# Mutations in a minibinder against a peptidase M61 protein

The target was the peptidase M61 catalytic domain-containing protein from the spotted fever group.

Target sequence: MDKQDYITLLAHEHLHNCTGKKIRNNLERLNYWWSEGLTDYYSRVLALRSSVITLEEFVEEFNKFFENYYLSPVINEPNNLIETDYWQDYAVQRLPYYCGFVLALYLDNFIKENNKSKSLDNVMLDLFKTSKEQEFSSDYFKTIVKNYVPKGIDKEINEYIEQGKTIDLNY

Starting binder: SNDPDDGRKITVIVIKAHDGSIYVIVLLIYEDDDGIPQVKLLGSLTIDTKNLTDKQTMRKARRYALRIIKENQ

Predicted starting complex, target first:
């Protein structure tokens, strides 16, 4: 990702919370891990890159999200099956945000290990560049991921989001 | 050298999980070839604390973290 693309992402994040507001789909609540979790991840990454926050502040935000995920009393609940209690239980409401944040780091590093010069940034830029002509969806996101990781990430999403398996970063 | 890695920081996150396990996560924050800050996972460890004292648990966490840091110097 060059510096011009970075500045473009930051401008969009500042104005509209681009991931959460621009990328929506038919099962909105069931995709909060993607729409809201990625947004929370990238808001901190972009804030660091733009010097809006210091490195120490960035580390504090990562610690907070990781602690909130691993301390969650509902960590093993399926994100997709928490429909009946979603708005009545704060821990249930927040799980997709924390889980999606941790999964974003997982995916970013998975892409980096499979492609020397690529990262999650490339996936997000491709998504934004093509989004005007496509319905925004987590399925479309998964398709773009396959351009960088041929086996995709469907297995991980099923295990960690849909089945509620605790994300193991030691992969 | 003396400080060739000013754009690099290794940070260690130690988390007590809901089930009582301890997670140790070691991250590298660095600048890529374009000068863009990136985060790399250097390693993680889950410590089952069932039969460990707090001192034993923290010793395991510290040993792991120091090993990962040394391997990525």
């Amino acid at each position: 990702m060059d510096k011009q693309d970075y500045i473009t992402l930051l401008a969009h994040e500042h104005l509209h919370n681009c991931t959460g507001k621009k990328i929506r789909n038919n099962l909105e609540r069931l995709n909060y891990w993607w729409s809201e979790g990625l947004t929370d991840y990238y808001s901190r990454v972009l804030a660091l890159r733009s010097s809006v926050i210091t490195l120490e502040e960035f580390v504090e935000e990562f610690n907070k999200f990781f602690e909130n995920y691993y301390l969650s009393p509902v960590i093993n609940e399926p994100n997709n099956l928490i429909e009946t209690d979603y708005w009545q239980d704060y821990a249930v409401q927040r799980l997709p945000y924390y889980c999606g944040f941790v999964l974003a780091l997982y995916l970013d590093n998975f892409i980096k290990e499979n492609n020397k010069s690529k990262s999650l940034d490339n996936v997000m830029l491709d998504l934004f560049k093509t989004s005007k002509e496509q319905e925004f969806s987590s399925d479309y996101f998964k398709t773009i991921v396959k351009n960088y990781v041929p086996k995709g990430i469907d297995k991980e999403i099923n295990e960690y989001i849909e089945q509620g398996k605790t994300i193991d970063l030691n992969y | 050298s003396n400080d060739p890695d000013d754009g690099r920081k290794i940070t260690v996150i130690v988390i007590k999980a809901h089930d009582g396990s301890i997670y140790v996560i070691v991250l590298l924050i660095y600048e890529d070839d374009d000068g863009i800050p990136q985060v790399k996972l250097l390693g993680s460890l889950t410590i089952d604390t069932k039969n460990l004292t707090d001192k034993q648990t923290m010793r395991k966490a510290r040993r792991y973290a120091l090993r990962i840091i040394k391997e990525n110097q």

All structures and outcomes described here were computed, and none was measured.

1. The first candidate carried I36Y, on the binder's third strand, where Ile36 had rested against the target's Tyr6 and Arg49. Predicted affinity decreased, and the starting design remained the incumbent. The tyrosine only grazed Arg49 and no longer met Tyr6, which suggested that a long, flat ring fitted here less well than a compact, branched side chain.

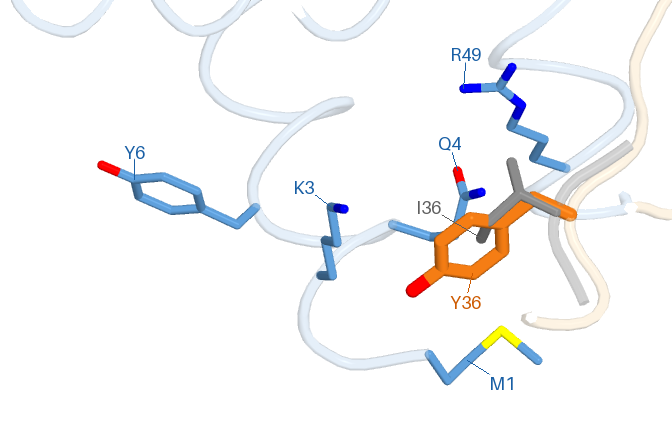
I36Y beside target Tyr6 and Arg49, with the old side chain in gray, the new one in orange and target residues in blue. Dashes in these pictures mark polar contacts in a single prediction; some don't hold up in repeat predictions, and the text doesn't count them.

2. I13V shortened a first-strand residue that lay against Asn63 in a target helix. This candidate ranked lower and was set aside. The valine touched target Asn63 and Phe66, while binder Tyr23 and Leu27 reached target Thr166 and Phe66, respectively. These added contacts did not explain the decline, though a smaller side chain may have filled the site less completely.

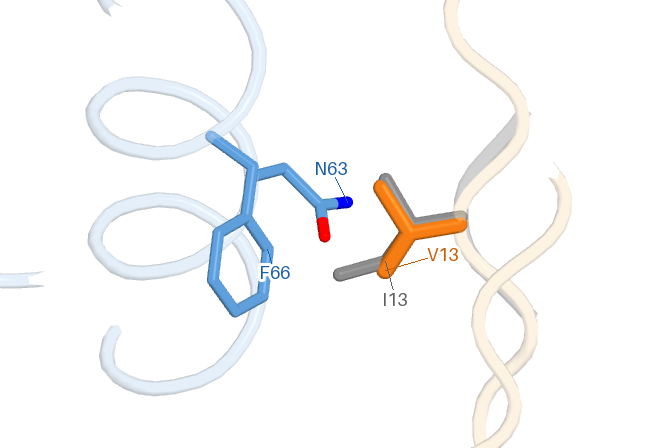
I13V with target Asn63 and Phe66.

3. I15V made the same shortening further along the strand, where Ile15 met the target's Phe66, Glu67 and Tyr70. The modelled interaction became much stronger, and this candidate became the incumbent. Valine kept the same partners, while binder Ile13 gained contact with target Phe62, and binder Leu41 with target Tyr171. Trimming the side chain may have let the whole sheet settle more closely.

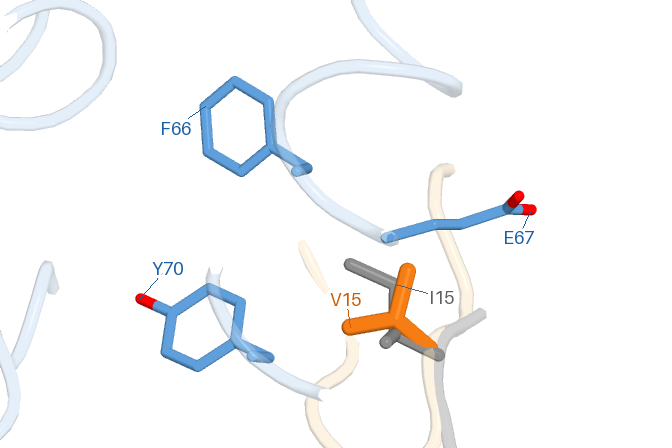
I15V with target Phe66, Glu67 and Tyr70.

4. H18I replaced a binder loop histidine that touched target Ser72 and Pro73 and shared a backbone hydrogen bond with Tyr70. Predicted affinity hardly changed, so histidine stayed. Isoleucine preserved the bond and lay against target Leu71 and Pro73. Because the bond joined main-chain atoms, it apparently did not require the histidine ring.

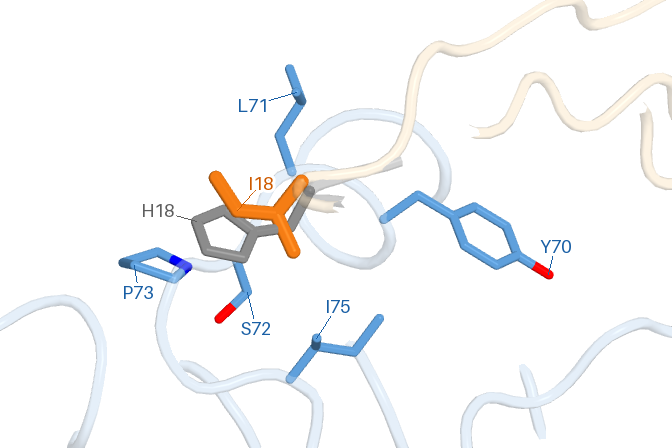
H18I with target Tyr70, Leu71, Ser72 and Pro73.

5. This candidate combined D3L and L41I. The binder's loop residue Asp3 had no stable partner, whereas Leu41, on the third strand, touched target Asn109, Leu169 and Tyr171 and hydrogen-bonded to Asn109 through its backbone. The pair came out ahead in the prediction, and both mutations were carried forward. Ile41 kept those interactions and added target Leu105. Leu3 merely brushed target Leu55, but its neighbour Asn2 now met target Leu48 and Ser51 and bonded to the Leu48 backbone. Fuller hydrophobic packing or a better-placed amino terminus could have been responsible.

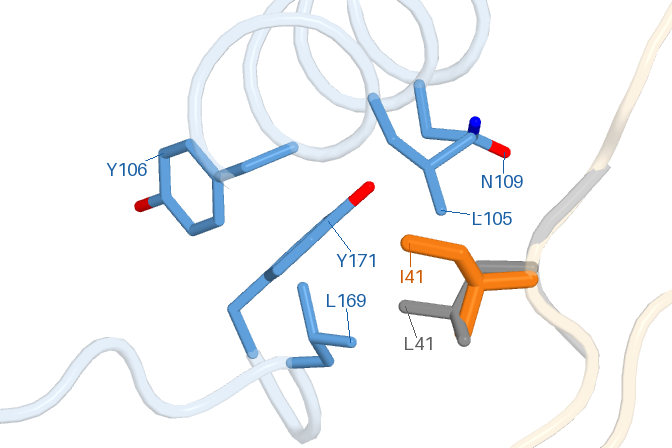
L41I with target Leu105, Asn109, Leu169 and Tyr171.

6. Y30F removed the hydroxyl from a second-strand tyrosine that only skimmed target Lys112. The candidate ranked about level with the incumbent and was not adopted. Phenylalanine made no lasting contact with the target, consistent with a position at the margin of the interface.

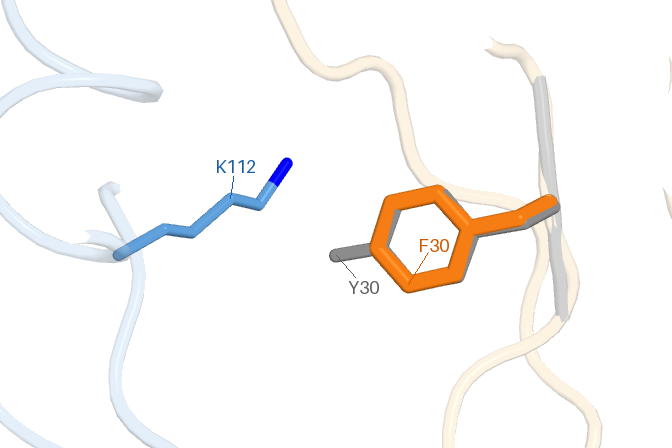
Y30F with target Lys112.

7. V39W and S44H altered the third strand together. Val39 had nestled against target Phe58, Phe62 and Leu105, its backbone bonded to Asn109 and Lys112. Ser44 had touched target Leu169 and bonded to the Asn170 backbone. The modelled interaction weakened, and neither mutation was kept. Tryptophan reached target Tyr41 and Val45 but gave up Leu105 and the Asn109 bond, while histidine hydrogen-bonded to Leu169 and Asn170. Binder Asn2 also lost its hold on target Leu48 and Ser51. The bulky indole may have displaced the strand, although its effect could not be separated from that of S44H.

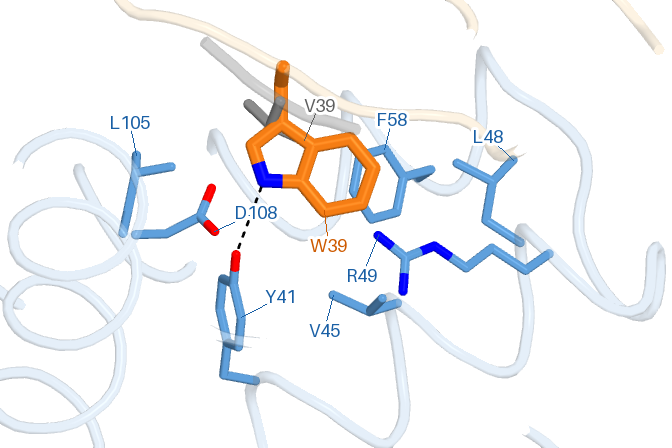
V39W with target Tyr41, Val45, Phe58 and Leu105.

8. L3V and H18E both fell in binder loops. Leu3 had lightly touched target Leu55, and His18 had lain along target Leu71, Ser72 and Pro73 while bonding to Tyr70. Together the mutations were expected to reduce affinity, and they were dropped. Val3 found no steady partner, Glu18 lost the backbone bond and kept only glancing contacts, and binder Asn2 again left Leu48 and Ser51. Loosening of either loop could have accounted for the result.

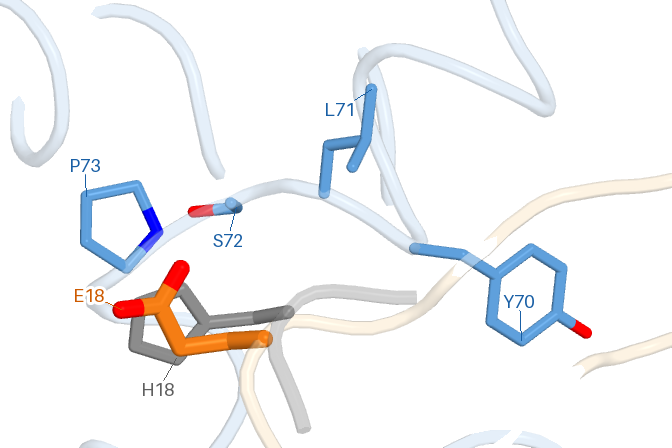
H18E with target Tyr70, Leu71, Ser72 and Pro73.

9. N2Y was paired with I25W. Binder Asn2 had hydrogen-bonded to target Ser51 and the backbones of Leu48 and Ile53, while Ile25, on the second strand, touched target Phe66 and Leu169. Predicted affinity stayed much the same, and the incumbent stood. Tyr2 lost those bonds and barely reached Ser51. Trp25 added target Tyr70, Val102 and Ile167, with a hydrogen bond to Tyr70, while binder Ile13 parted from target Asn63. Gains and losses may have cancelled.

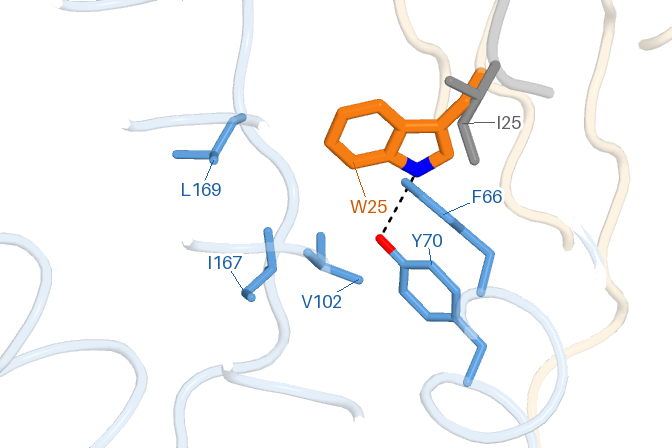
I25W with target Phe66, Tyr70, Val102, Ile167 and Leu169.

10. T11L changed a first-strand threonine resting on target Val59, and H18Q changed the histidine beside the target's Tyr70 to Pro73 segment. The candidate came out behind in the prediction and was discarded. Leu11 still met Val59, and Gln18 retained the backbone bond and Pro73 but lost Leu71 and Ser72. Binder Ile13 also lost target Phe62 and Asn63. Crowding by the leucine and reduced loop packing were both plausible causes.

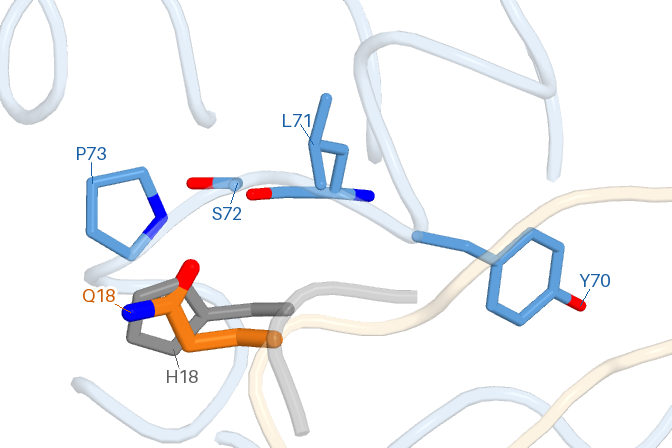
H18Q with target Tyr70, Leu71, Ser72 and Pro73.

11. A17L and H18F enlarged adjacent binder residues: Ala17, which sat against target Tyr70, and His18, which spanned Tyr70 to Pro73. Predicted affinity fell, leaving the incumbent in place. Leu17 found no partner beyond Tyr70, and Phe18 kept the backbone bond but packed only against Pro73. Binder Tyr23 gained a bond to target Leu169, yet binder Gln38 lost its packing with target Lys112 and bond to Asp121, and binder Ser44 slipped off Leu169. The extra bulk perhaps tilted the sheet.

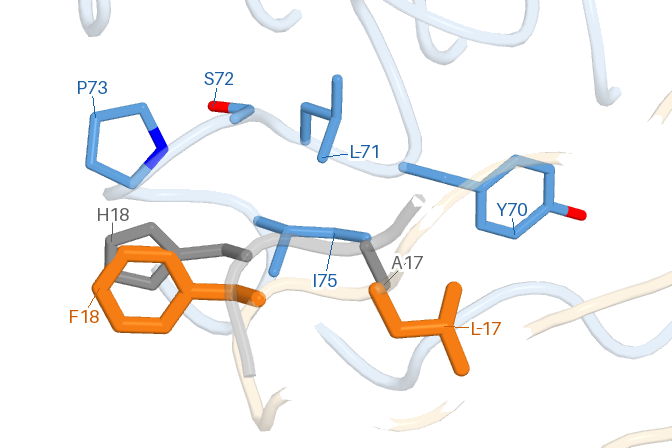
A17L and H18F with target Tyr70, Leu71, Ser72 and Pro73.

12. I13F placed an aromatic ring where the incumbent's Ile13 touched target Phe62, Asn63 and Phe66. Predicted affinity increased, making this the new incumbent. Phe13 held those partners and extended to target Val59, while binder Leu27 gained contact with Phe62 and Phe66. The ring probably filled this largely hydrophobic helix face more completely, in keeping with the lower rank of the smaller valine.

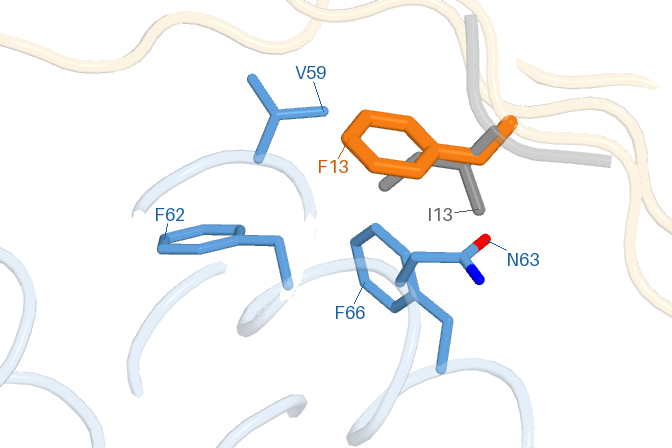
I13F with target Val59, Phe62, Asn63 and Phe66.

13. P37I and V39I came together on the third strand. Pro37 had lain against target Leu48 and Arg49, its backbone bonded to Arg49, and Val39 against target Phe58, Phe62 and Leu105. The modelled interaction was essentially unchanged, and neither mutation was retained. Ile37 reproduced the proline's contacts, while Ile39 kept its backbone bonds and exchanged Phe62 for target Val45. Binder Leu3 settled against target Leu55, but binder Gln38 lost a bond to Arg49, in what appeared to be an even trade.

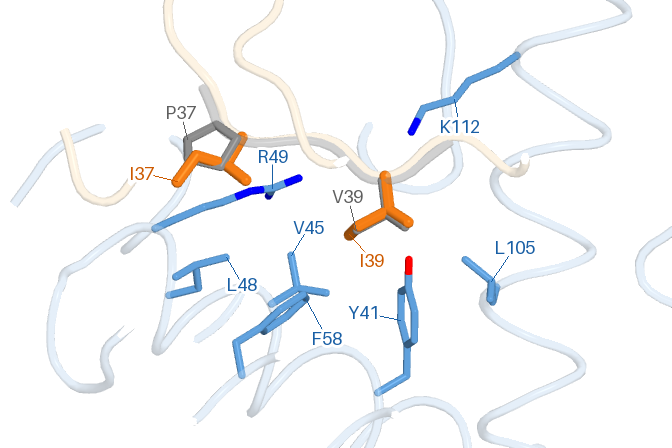
P37I and V39I with target Val45, Leu48, Arg49, Phe58 and Leu105.

14. P37L alone replaced the same proline beside target Leu48 and Arg49. It ranked alongside the incumbent, which was kept. Leucine maintained both contacts and the backbone bond, although binder Val39 lost target Phe62. The proline ring therefore seemed dispensable.

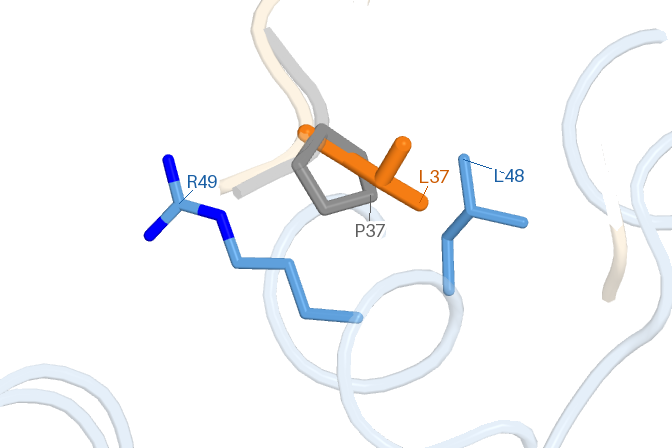
P37L with target Leu48 and Arg49.

15. K16E reversed the charge of a first-strand lysine that scarcely reached target Tyr70 and Leu71, and P37I again replaced the proline against target Leu48 and Arg49. The prediction showed little difference, and the incumbent remained. Glu16 stayed peripheral, suggesting that charge mattered little there, and Ile37 preserved the proline's interactions. Binder Leu3 gained target Leu55, while binder Gln38 lost its Arg49 bond and binder Val39 its Phe62 contact.

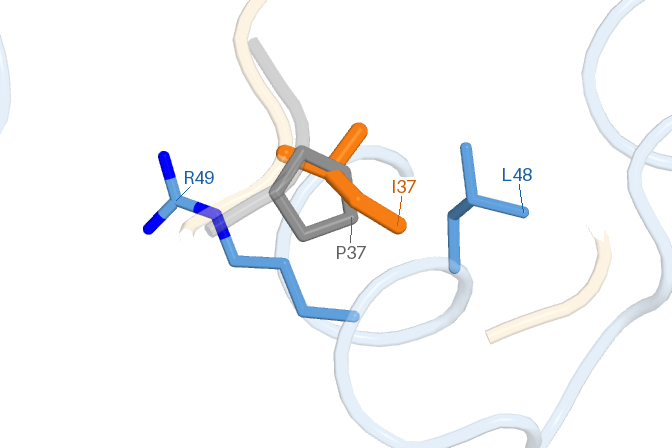
P37I with target Leu48 and Arg49.

The best design overall was candidate 12, which carried D3L, I13F, I15V and L41I. It ranked far higher than the start, and its interface was predicted with confidence.

Final binder: SNLPDDGRKITVFVVKAHDGSIYVIVLLIYEDDDGIPQVKILGSLTIDTKNLTDKQTMRKARRYALRIIKENQ

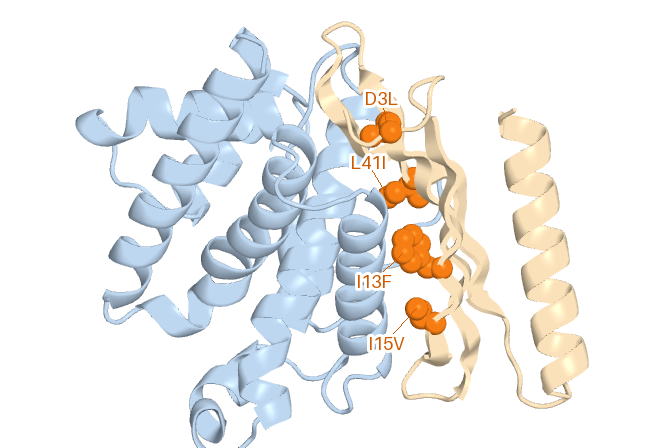
The final complex, with the target in pale blue, the binder in pale orange and side chains that differ from the start as orange spheres.

The predictions favored a hydrophobic sheet sized to the target's helices. Binder position 13 did best with phenylalanine against target Val59, Phe62, Asn63 and Phe66, whereas position 15 preferred the smaller valine beside target Phe66, Glu67 and Tyr70. Isoleucine at 41, against target Leu105 and Leu169, was favored in company with leucine at 3. Aliphatic side chains suited positions 36, 37 and 39, and backbone hydrogen bonds ran from binder positions 18, 37, 39 and 41 to target Tyr70, Arg49, Asn109 and Lys112.

The predictions disfavored tyrosine at 36 and valine at 13. They also went against tryptophan at 39, leucine at 11 or 17, and glutamate, glutamine or phenylalanine at 18, although each of these appeared only alongside another mutation. Added bulk was favored where it extended the packing and left the existing contacts intact.